# Side-chain swaps in a minibinder against a bacterial S33 domain protein

The target is a serine aminopeptidase S33 domain-containing protein from bacteria.

Target sequence: MRHPASSILNALAYLPERQILQTPAILGMTYTDLSIGTADGETLHGWWLPAPNSVGHILFAHGNGGNVGDRVALFALLVEAGFDVLAFDYRGYGRSTGRPTEHGTYQDARAARRVLLEQPGIDPNRVLYLGKSLGGGVLLELAEAYPPAGLMLMSTFSGMRDAARSIYPFLPRPLIPDAYPSERRIRRLRVPVLIMHGDQDELLPLRHAERLYAAAREPKQLKVFPGAGHNDLILVGGRAWFELVRDWARAVVRP

Starting minibinder sequence: MSKEQQKEFKKRFLELMASIKDEGYDPEEWERFSEELAEAFLQGEKRINRRYGPFFHHFFPHYYY

Backbone model:
């Protein structure tokens, strides 16, 4: 029988929403709906958002809540920075089939990457990953298997066990799966890494970013946004956030 | 997110958009786009933060009142 605490933690780890409330069309953006088949038989929904005169391509993986529709403003900023965006919903989110699991999200990211590489004008040497929170954990696993030109992490935990204890400190460690071991995975990467985190993130304390940074190999950068919490890095960072992401990503994909 | 937080978010977001404006954009169209973008971002954030509701509010009671 499945462990009861494992079932409860899984329900808290993934907070999907099926209804998509916003599409890139609300912002006047050009986009294509994608149907993304996974190796294990799920069909994911995603968006391809091309940038005019694109300088590179970002595979974006969102956090544990909502769906791709809740991030359309971020996609607009990335396109404004000069990057094509592929965004996708994990299995069980938005219009994607199935139910989310750790292994499932790894398969989902692989399928999304394959579809990204099939898009017009893709240069595989100019693919970047951008992951937020849970999405950082997903893309760290993907980066081990399929290294990008660079990896950007926003508000990402050092591991699910540590994240779960930060959120629910009453849970004994043995009851918490060692899922998304981000600190262990980042240690093995040989690609440039940008780690962005708020020092007022009450969901994932700053030490998560500090552990990731310490474990990462050079070249690496940690940007701490004073006053920022889990979901407002862009707000608090403002122009500084936009210029950092744009300039770092452009530098990484330049030959 | 309080009404005051939403107003401050929108103000700062519009400042970001003004700071990155492309010279080739029509000023009125950029301003309208910037307003739409700020609202879309705010709606997304509200949806995401709501999902932490019962457990998050229990541990961080001053975040959503």
């Amino acid at each position: 029988m499945r462990h009861p605490a494992s079932s409860i933690l899984n329900a808290l780890a993934y907070l999907p929403e099926r209804q998509i409330l916003q599409t890139p069309a609300i912002l006047g953006m050009t986009y294509t709906d994608l149907s993304i088949g996974t190796a294990d038989g799920e069909t994911l929904h995603g968006w391809w958002l091309p940038a005019p005169n694109s300088v590179g391509h970002i595979l974006f993986a969102h956090g544990n809540g909502g769906n791709v529709g809740d991030r359309v403003a971020l996609f607009a900023l990335l396109v404004e920075a000069g990057f094509d965006v592929l965004a996708f919903d994990y299995r069980g989110y938005g219009r994607s089939t199935g139910r989310p699991t750790e292994h499932g999200t790894y398969q989902d990211a692989r399928a999304a990457r394959r579809v990204l590489l099939e898009q017009p004008g893709i240069d595989p040497n100019r693919v970047l990953y951008l992951g937020k929170s849970l999405g950082g954990g997903v893309l760290l696993e993907l980066a081990e298997a399929y290294p990008p030109a660079g990896l950007m992490l926003m508000s990402t935990f050092s591991g699910m066990r540590d994240a779960a204890r930060s959120i629910y400190p009453f849970l004994p460690r043995p009851l918490i799966p060692d899922a998304y071991p981000s600190e262990r995975r980042i240690r093995r990467l040989r690609v440039p890494v940008l780690i962005m985190h708020g020092d007022q993130d009450e969901l994932l304390p700053l030490r998560h970013a500090e552990r990731l940074y310490a474990a990462a190999r050079e070249p690496k950068q940690l940007k701490v946004f004073p006053g920022a919490g889990h979901n407002d890095l862009i707000l608090v960072g403002g122009r500084a956030w936009f210029e950092l992401v744009r300039d770092w990503a452009r530098a990484v994909v330049r030959p | 997110m309080s009404k005051e937080q939403q107003k401050e978010f929108k103000k700062r977001f519009l400042e970001l958009m003004a700071s990155i404006k492309d010279e080739g954009y029509d000023p009125e169209e950029w301003e309208r786009f910037s307003e739409e973008l700020a609202e879309a971002f705010l709606q997304g954030e509200k949806r995401i933060n709501r999902r932490y509701g019962p457990f998050f509010h229990h541990f961080f009671p001053h975040y959503y009142y």

No experiment stands behind the structures or binding outcomes described here; all are computed predictions.

## 1. Mutant A40K

For A40K, the predicted effect is reduced binding relative to the starting design. Ala40, in the binder's second helix, rests against the target's Leu27 and makes a backbone hydrogen bond to its Gln22. With lysine in its place, the binder cannot be reliably positioned on the target, so the new contacts are unknown. A backbone bond requires the two chains to approach closely, and a long, charged side chain may be hard to fit beside a leucine at that distance. The starting sequence remains the working design.

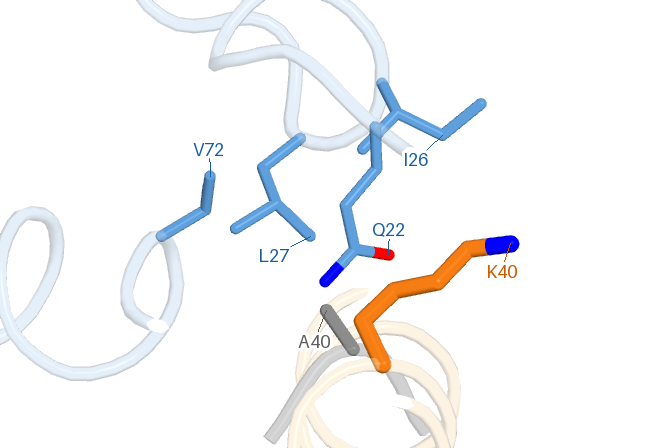
The A40K swap, with the old side chain in gray, the new one in orange, and target residues Gln22, Ile26, Leu27 and Val72 in blue. The close-ups each come from a single predicted structure, whose polar contacts are dashed; only those that persist from model to model count as bonds in the text.

## 2. Mutant I20M

Relative to the working design, I20M is predicted to bind worse. Ile20 lies in the binder's first helix and meets the ring of the target's Phe242, whereas the methionine mutant yields no trustworthy model of the complex. Both side chains are hydrophobic, which suggests that shape matters here: branched isoleucine may offer the ring a firmer surface than flexible methionine does. Ile20 is kept.

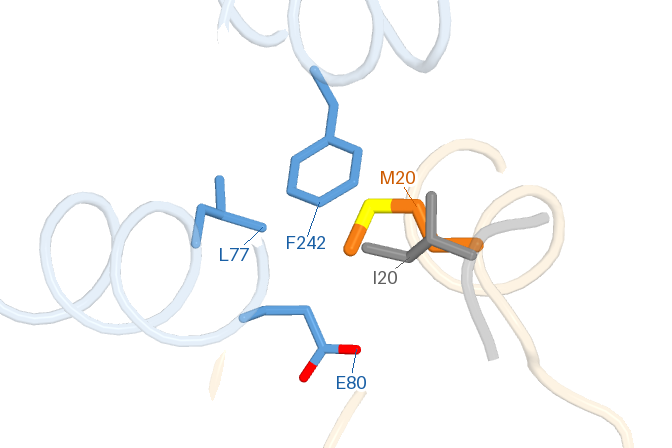
The I20M swap beside target residues Leu77, Glu80 and Phe242.

## 3. Mutant L37V

With L37V, computed affinity improves over the working design. Leu37, in the second helix, sits on a hydrophobic patch formed by the target's helical residues Leu27, Ala73, Ala76 and Leu77. Valine no longer reaches Leu77 but keeps the rest of the patch.

A lost contact does not itself explain a gain. One possibility is that leucine is a little too bulky for this surface and that the shorter side chain lets the helix settle more comfortably. L37V enters the working design.

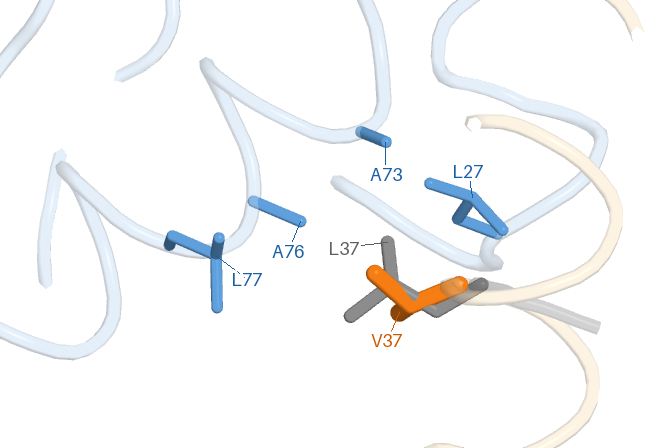
The L37V swap among target residues Leu27, Ala73, Ala76 and Leu77.

## 4. Mutant I48T

For I48T, modelled binding to the target is lower. Ile48, in the second helix, lies against the target's Asp70 and Arg71, while threonine touches only Asp70. The binder also shifts on the target, and its Arg51 loses a salt bridge to the target's Glu17.

Even charged residues have hydrocarbon portions against which a nonpolar neighbour can rest. The smaller, more polar threonine may seat this part of the helix less well, with consequences a turn away. The swap is not adopted.

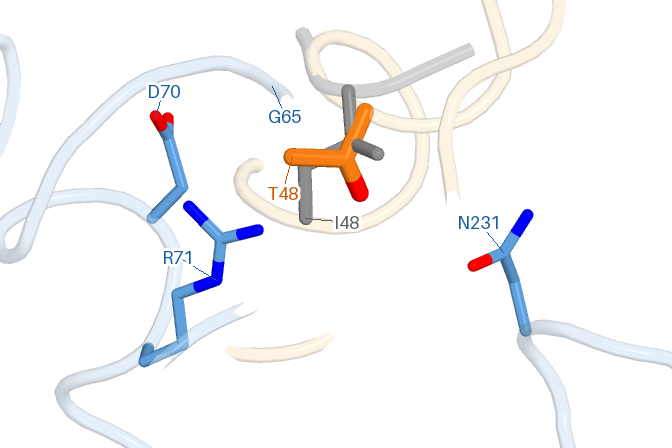
The I48T swap with target residues Gly65, Asp70, Arg71 and Asn231.

## 5. Mutant G44A

The G44A mutant is expected to be far less able to bind the target. Gly44, in the second helix, only grazes the target's Gln22 and Asp70, yet with alanine there the prediction settles on no convincing bound arrangement. Alanine normally stabilises a helix better than glycine, so the likelier cause is crowding: the helix may pass too close to the target to admit even a methyl group. A residue with little contact can matter for the room it leaves. Gly44 stays.

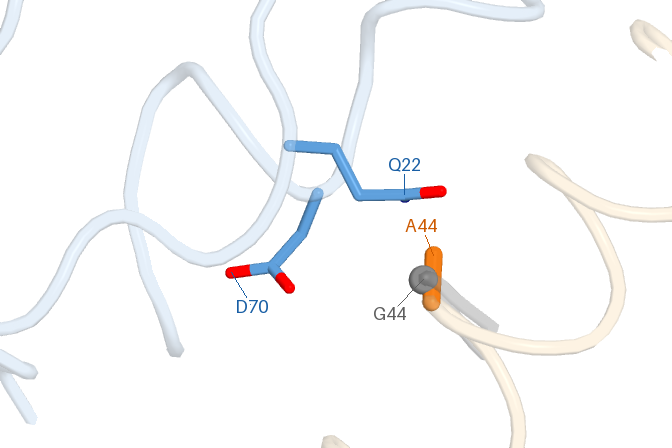
The G44A swap next to target residues Gln22 and Asp70.

## 6. Mutant R47M

When R47M is present, the binder's hold on the target is predicted to loosen sharply. From the second helix, Arg47 lies against the target's Glu17, Leu21 and Asp70, forms salt bridges with both acids, and donates a hydrogen bond to the target backbone at Gln19. The mutant has no dependable placement. Methionine preserves much of arginine's hydrocarbon length but lacks its charge and hydrogen-bond donors, so loss of this polar network is the probable cause. The working design retains Arg47.

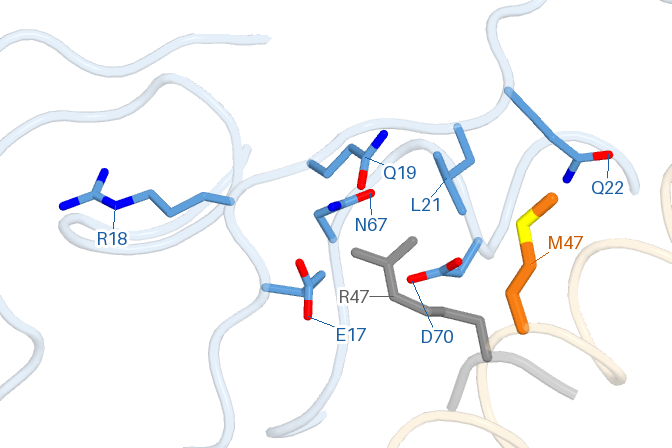
The R47M swap surrounded by target residues including Glu17, Gln19, Leu21 and Asp70.

## 7. Mutant R50L

The prediction for R50L is that it reduces binding. Position 50 belongs to the second helix, but neither arginine nor leucine there makes a lasting contact with the target, so the contacts do not explain the result. An indirect effect is conceivable, since the swap removes a positive charge and may leave a hydrophobic group facing water. It is not carried forward.

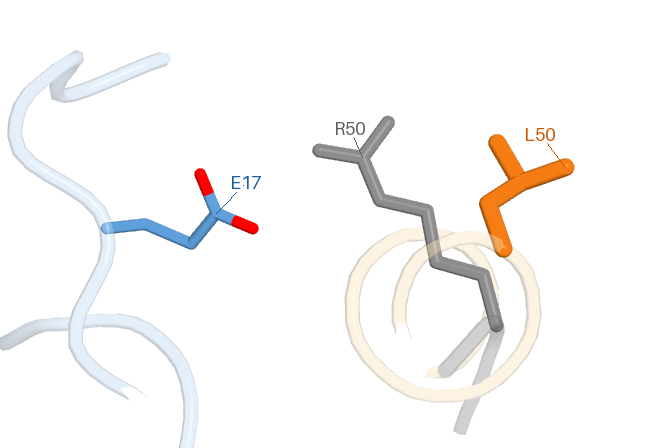
The R50L swap shown with the target's Glu17.

## 8. Mutant W30R

Compared with the working design, W30R is expected to bind worse. Trp30, early in the second helix, leans on the target's Glu80. Arginine could in principle pair with that acid, but the modelled complex is too uncertain to show any such bond. The broad, rigid indole ring may provide packing that a flexible charged chain cannot replace, especially as salt bridges open to water often contribute little. Trp30 remains.

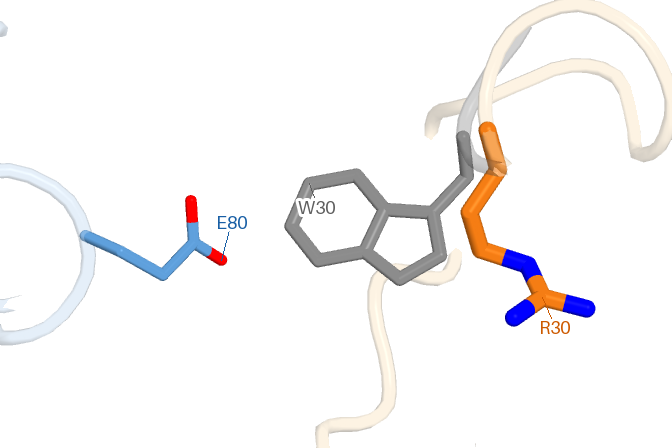
The W30R swap beside the target's Glu80.

## 9. Mutant F41I

With F41I, computed affinity is greatly diminished versus the working design. Phe41, in the second helix, spans the target's Ala73 and Ile234, and no credible binding position emerges once it becomes isoleucine. Hydrophobic character alone appears insufficient in this setting. Isoleucine lacks the ring's reach and branches close to the backbone, so it may leave a gap near Ile234 that nothing else fills, or crowd its immediate neighbours. The working design is unchanged.

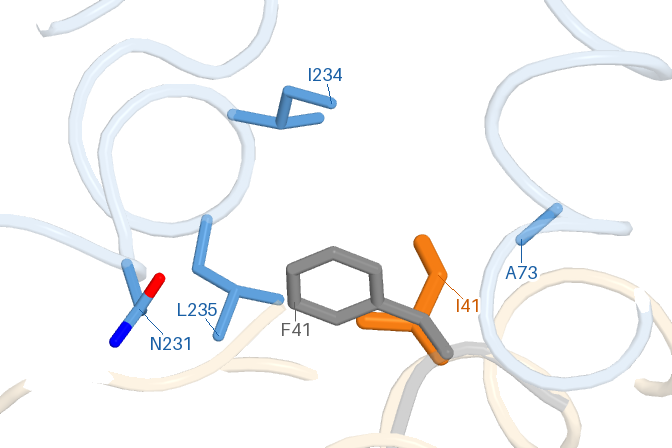
The F41I swap among target residues Ala73, Asn231, Ile234 and Leu235.

## 10. Mutant R47L

For R47L, predicted binding to the target is much lower. Leucine can reproduce neither Arg47's salt bridges to the target's Glu17 and Asp70 nor its hydrogen bond to the Gln19 backbone, and the binder's position again becomes uncertain. Flexible methionine and branched leucine thus fare alike, strengthening the inference that this site depends on arginine's charged, hydrogen-bonding tip. Arg47 is kept.

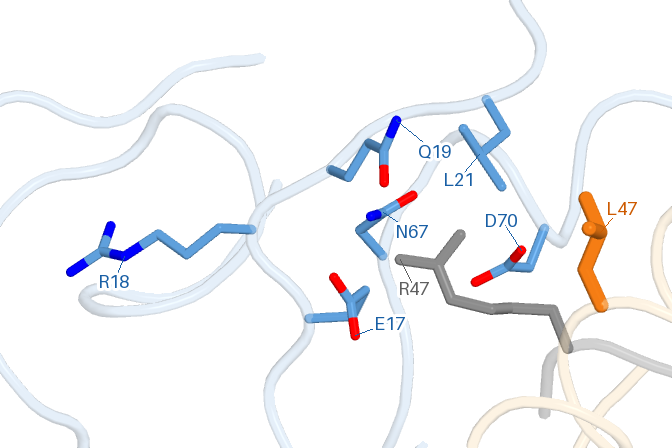
The R47L swap with nearby target residues, among them Glu17, Gln19, Leu21 and Asp70.

## 11. Mutant I48V

The I48V swap is predicted to leave the binder about as able to bind the target as before. Valine keeps the contact with the target's Asp70 and gives up that with Arg71. Elsewhere, the binder's Tyr25 comes to rest on the target's Glu80 and hydrogen-bonds to it.

Threonine, which is nearly the same size, also loses Arg71 but fares worse, so that contact alone is unlikely to decide the outcome. The difference may lie in valine's nonpolar surface, or in compensation from Tyr25. With no clear gain, the working design keeps Ile48.

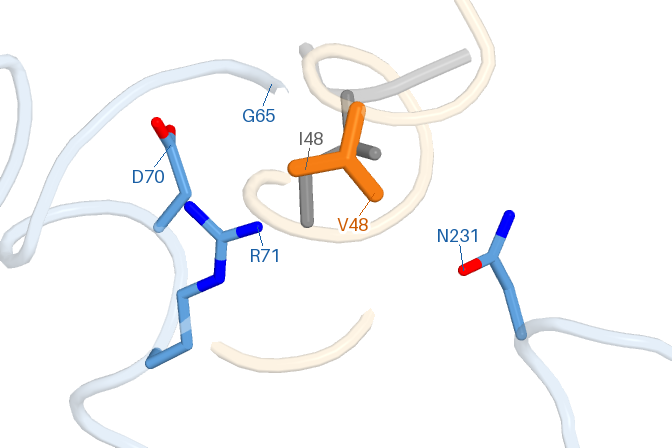
The I48V swap near target residues Gly65, Asp70, Arg71 and Asn231.

## 12. Mutant E36K

When E36K is present, the binder's hold on the target is predicted to tighten greatly. Locally, little changes: glutamate and lysine at this second-helix position both just brush the target's Ile26 and Leu27. Further away, the binder's Phe13 gains contact with the target's Leu235, and its Tyr25 meets and hydrogen-bonds to the target's Glu80. Meanwhile, binder residues Ala40 and Glu45 lose their packing against the target's Leu27 and Asn231, respectively.

These exchanges do not obviously account for so large a gain. Charge reversal may suit a target surface bearing Glu17, Asp70 and Glu80, or ease repulsion within a glutamate-rich stretch of the binder, although Lys36 forms no salt bridge with the target. E36K joins L37V in the working design.

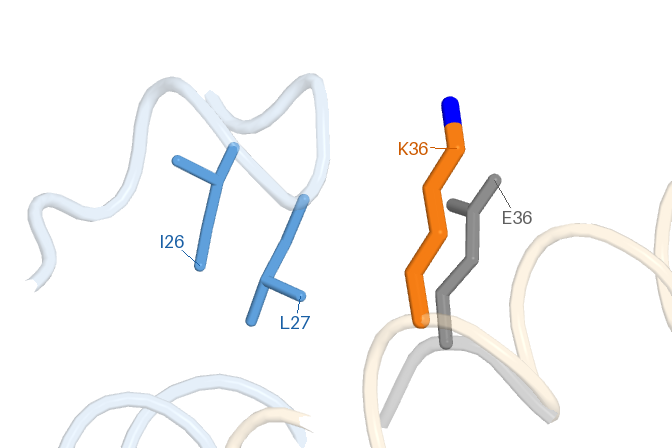
The E36K swap alongside target residues Ile26 and Leu27.

## 13. Mutant F59Y

For F59Y, the prediction is essentially no change in binding. Phe59, in the binder's third helix, has only glancing contact with the target's Ile167 and Leu203, and tyrosine makes no consistent contact at all. The position seems peripheral, with little packing to lose and no steady partner for the added hydroxyl. The swap is left out.

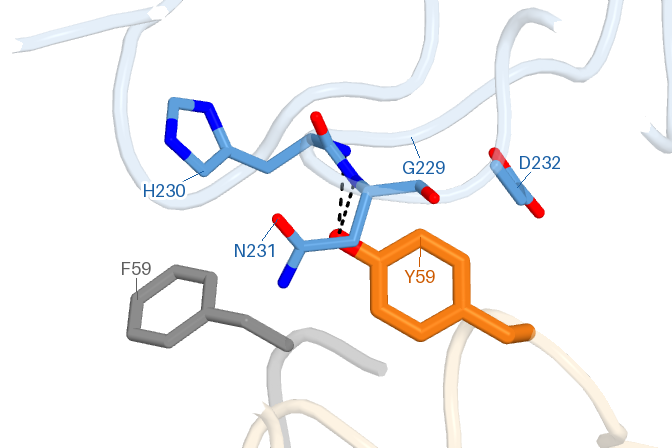
The F59Y swap, with the old binder overlaid on the new pose and target residues Gly229, His230, Asn231 and Asp232 drawn.

## 14. Mutant L16F/F41A

Relative to the working design, L16F/F41A is predicted to bind better. In the first helix, Leu16 touches only the target's Gly238, whereas Phe16 also reaches Leu77, Ile234, Arg239 and Phe242. In the second helix, Phe41 by now rests only on the target's Ala73, which Ala41 scarcely reaches. The binder's Lys36 also settles against the target's Leu27, while its Val37 loses contact with the target's Ala76.

Removing the ring at position 41 is very costly in F41I, yet is tolerated here. A plausible reading is that Phe16 takes over, from the neighbouring helix, the surface near Ile234 that Phe41 covers in earlier designs, with alanine making room. Neither swap is tested alone, however, and E36K has arrived since F41I, so the gain can be assigned only to the pair. Both are carried forward.

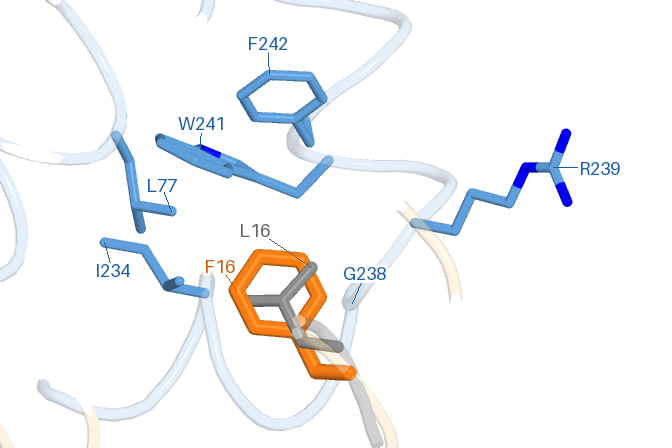
The L16F swap among target residues Leu77, Ile234, Gly238, Arg239, Trp241 and Phe242.

## 15. Mutant P61H

With P61H, computed affinity stays close to that of the working design. Position 61 lies in a loop near the binder's C-terminus, where neither proline nor histidine engages the target persistently. The binder's Phe33 gains a contact with the target's Ala76, without evident benefit. Tolerance of such different side chains is consistent with a position outside the interface, and Pro61 is retained.

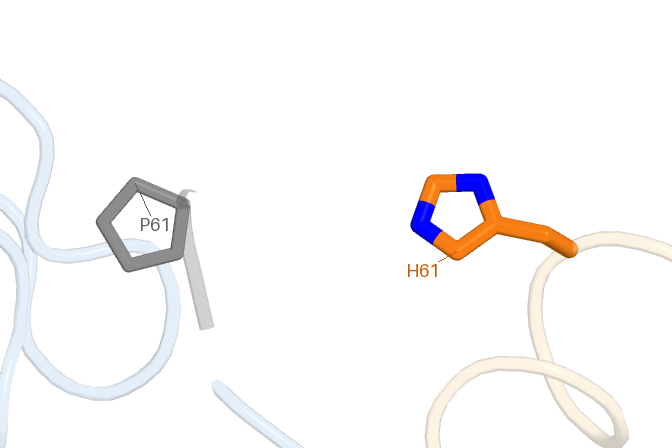
The P61H swap, with the old binder overlaid on the new pose and no target residue near enough to be drawn.

## The final design and what the target favors

The best design of the series carries L16F/E36K/L37V/F41A. It is predicted to bind far better than the starting design, and its interface is modelled with confidence.

Final sequence: MSKEQQKEFKKRFLEFMASIKDEGYDPEEWERFSEKVAEAALQGEKRINRRYGPFFHHFFPHYYY

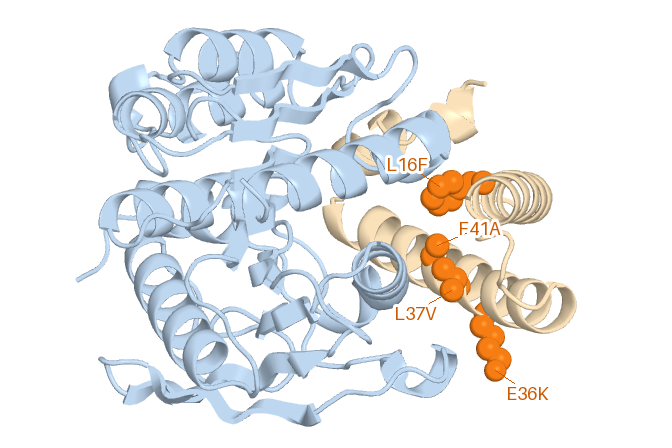
The whole final complex, with the target in pale blue, the binder in pale orange, and side chains that differ from the start as orange spheres.

The predictions favor a binder that combines hydrophobic packing with a charged anchor. On the first helix, Phe9, Arg12 and Phe13 gather on the target's Leu235, though none is varied here. Phe16 covers the target surface around Leu77, Ile234 and Phe242, and isoleucine suits position 20 better than methionine. On the second helix, tryptophan is preferred to arginine at 30, opposite the target's Glu80, lysine to glutamate at 36, and compact valine to leucine at 37. An aromatic ring appears to be needed at either 16 or 41, with Phe16 and Ala41 the better arrangement tested.

The anchor is the binder's Arg47, which bridges the target's Glu17 and Asp70. Nearby, binder Arg51 also pairs with Glu17, and binder Tyr52 hydrogen-bonds to the target's Asn64. Around this anchor, the predictions favor alanine at 40, glycine at 44 and a nonpolar, branched isoleucine or valine at 48, while the swaps at 59 and 61 make little difference. They disfavor lysine at 40, threonine at 48 and leucine at 50, and weigh most heavily against enlarging Gly44, replacing Arg47 with a hydrophobic residue, or exchanging Phe41 alone for isoleucine.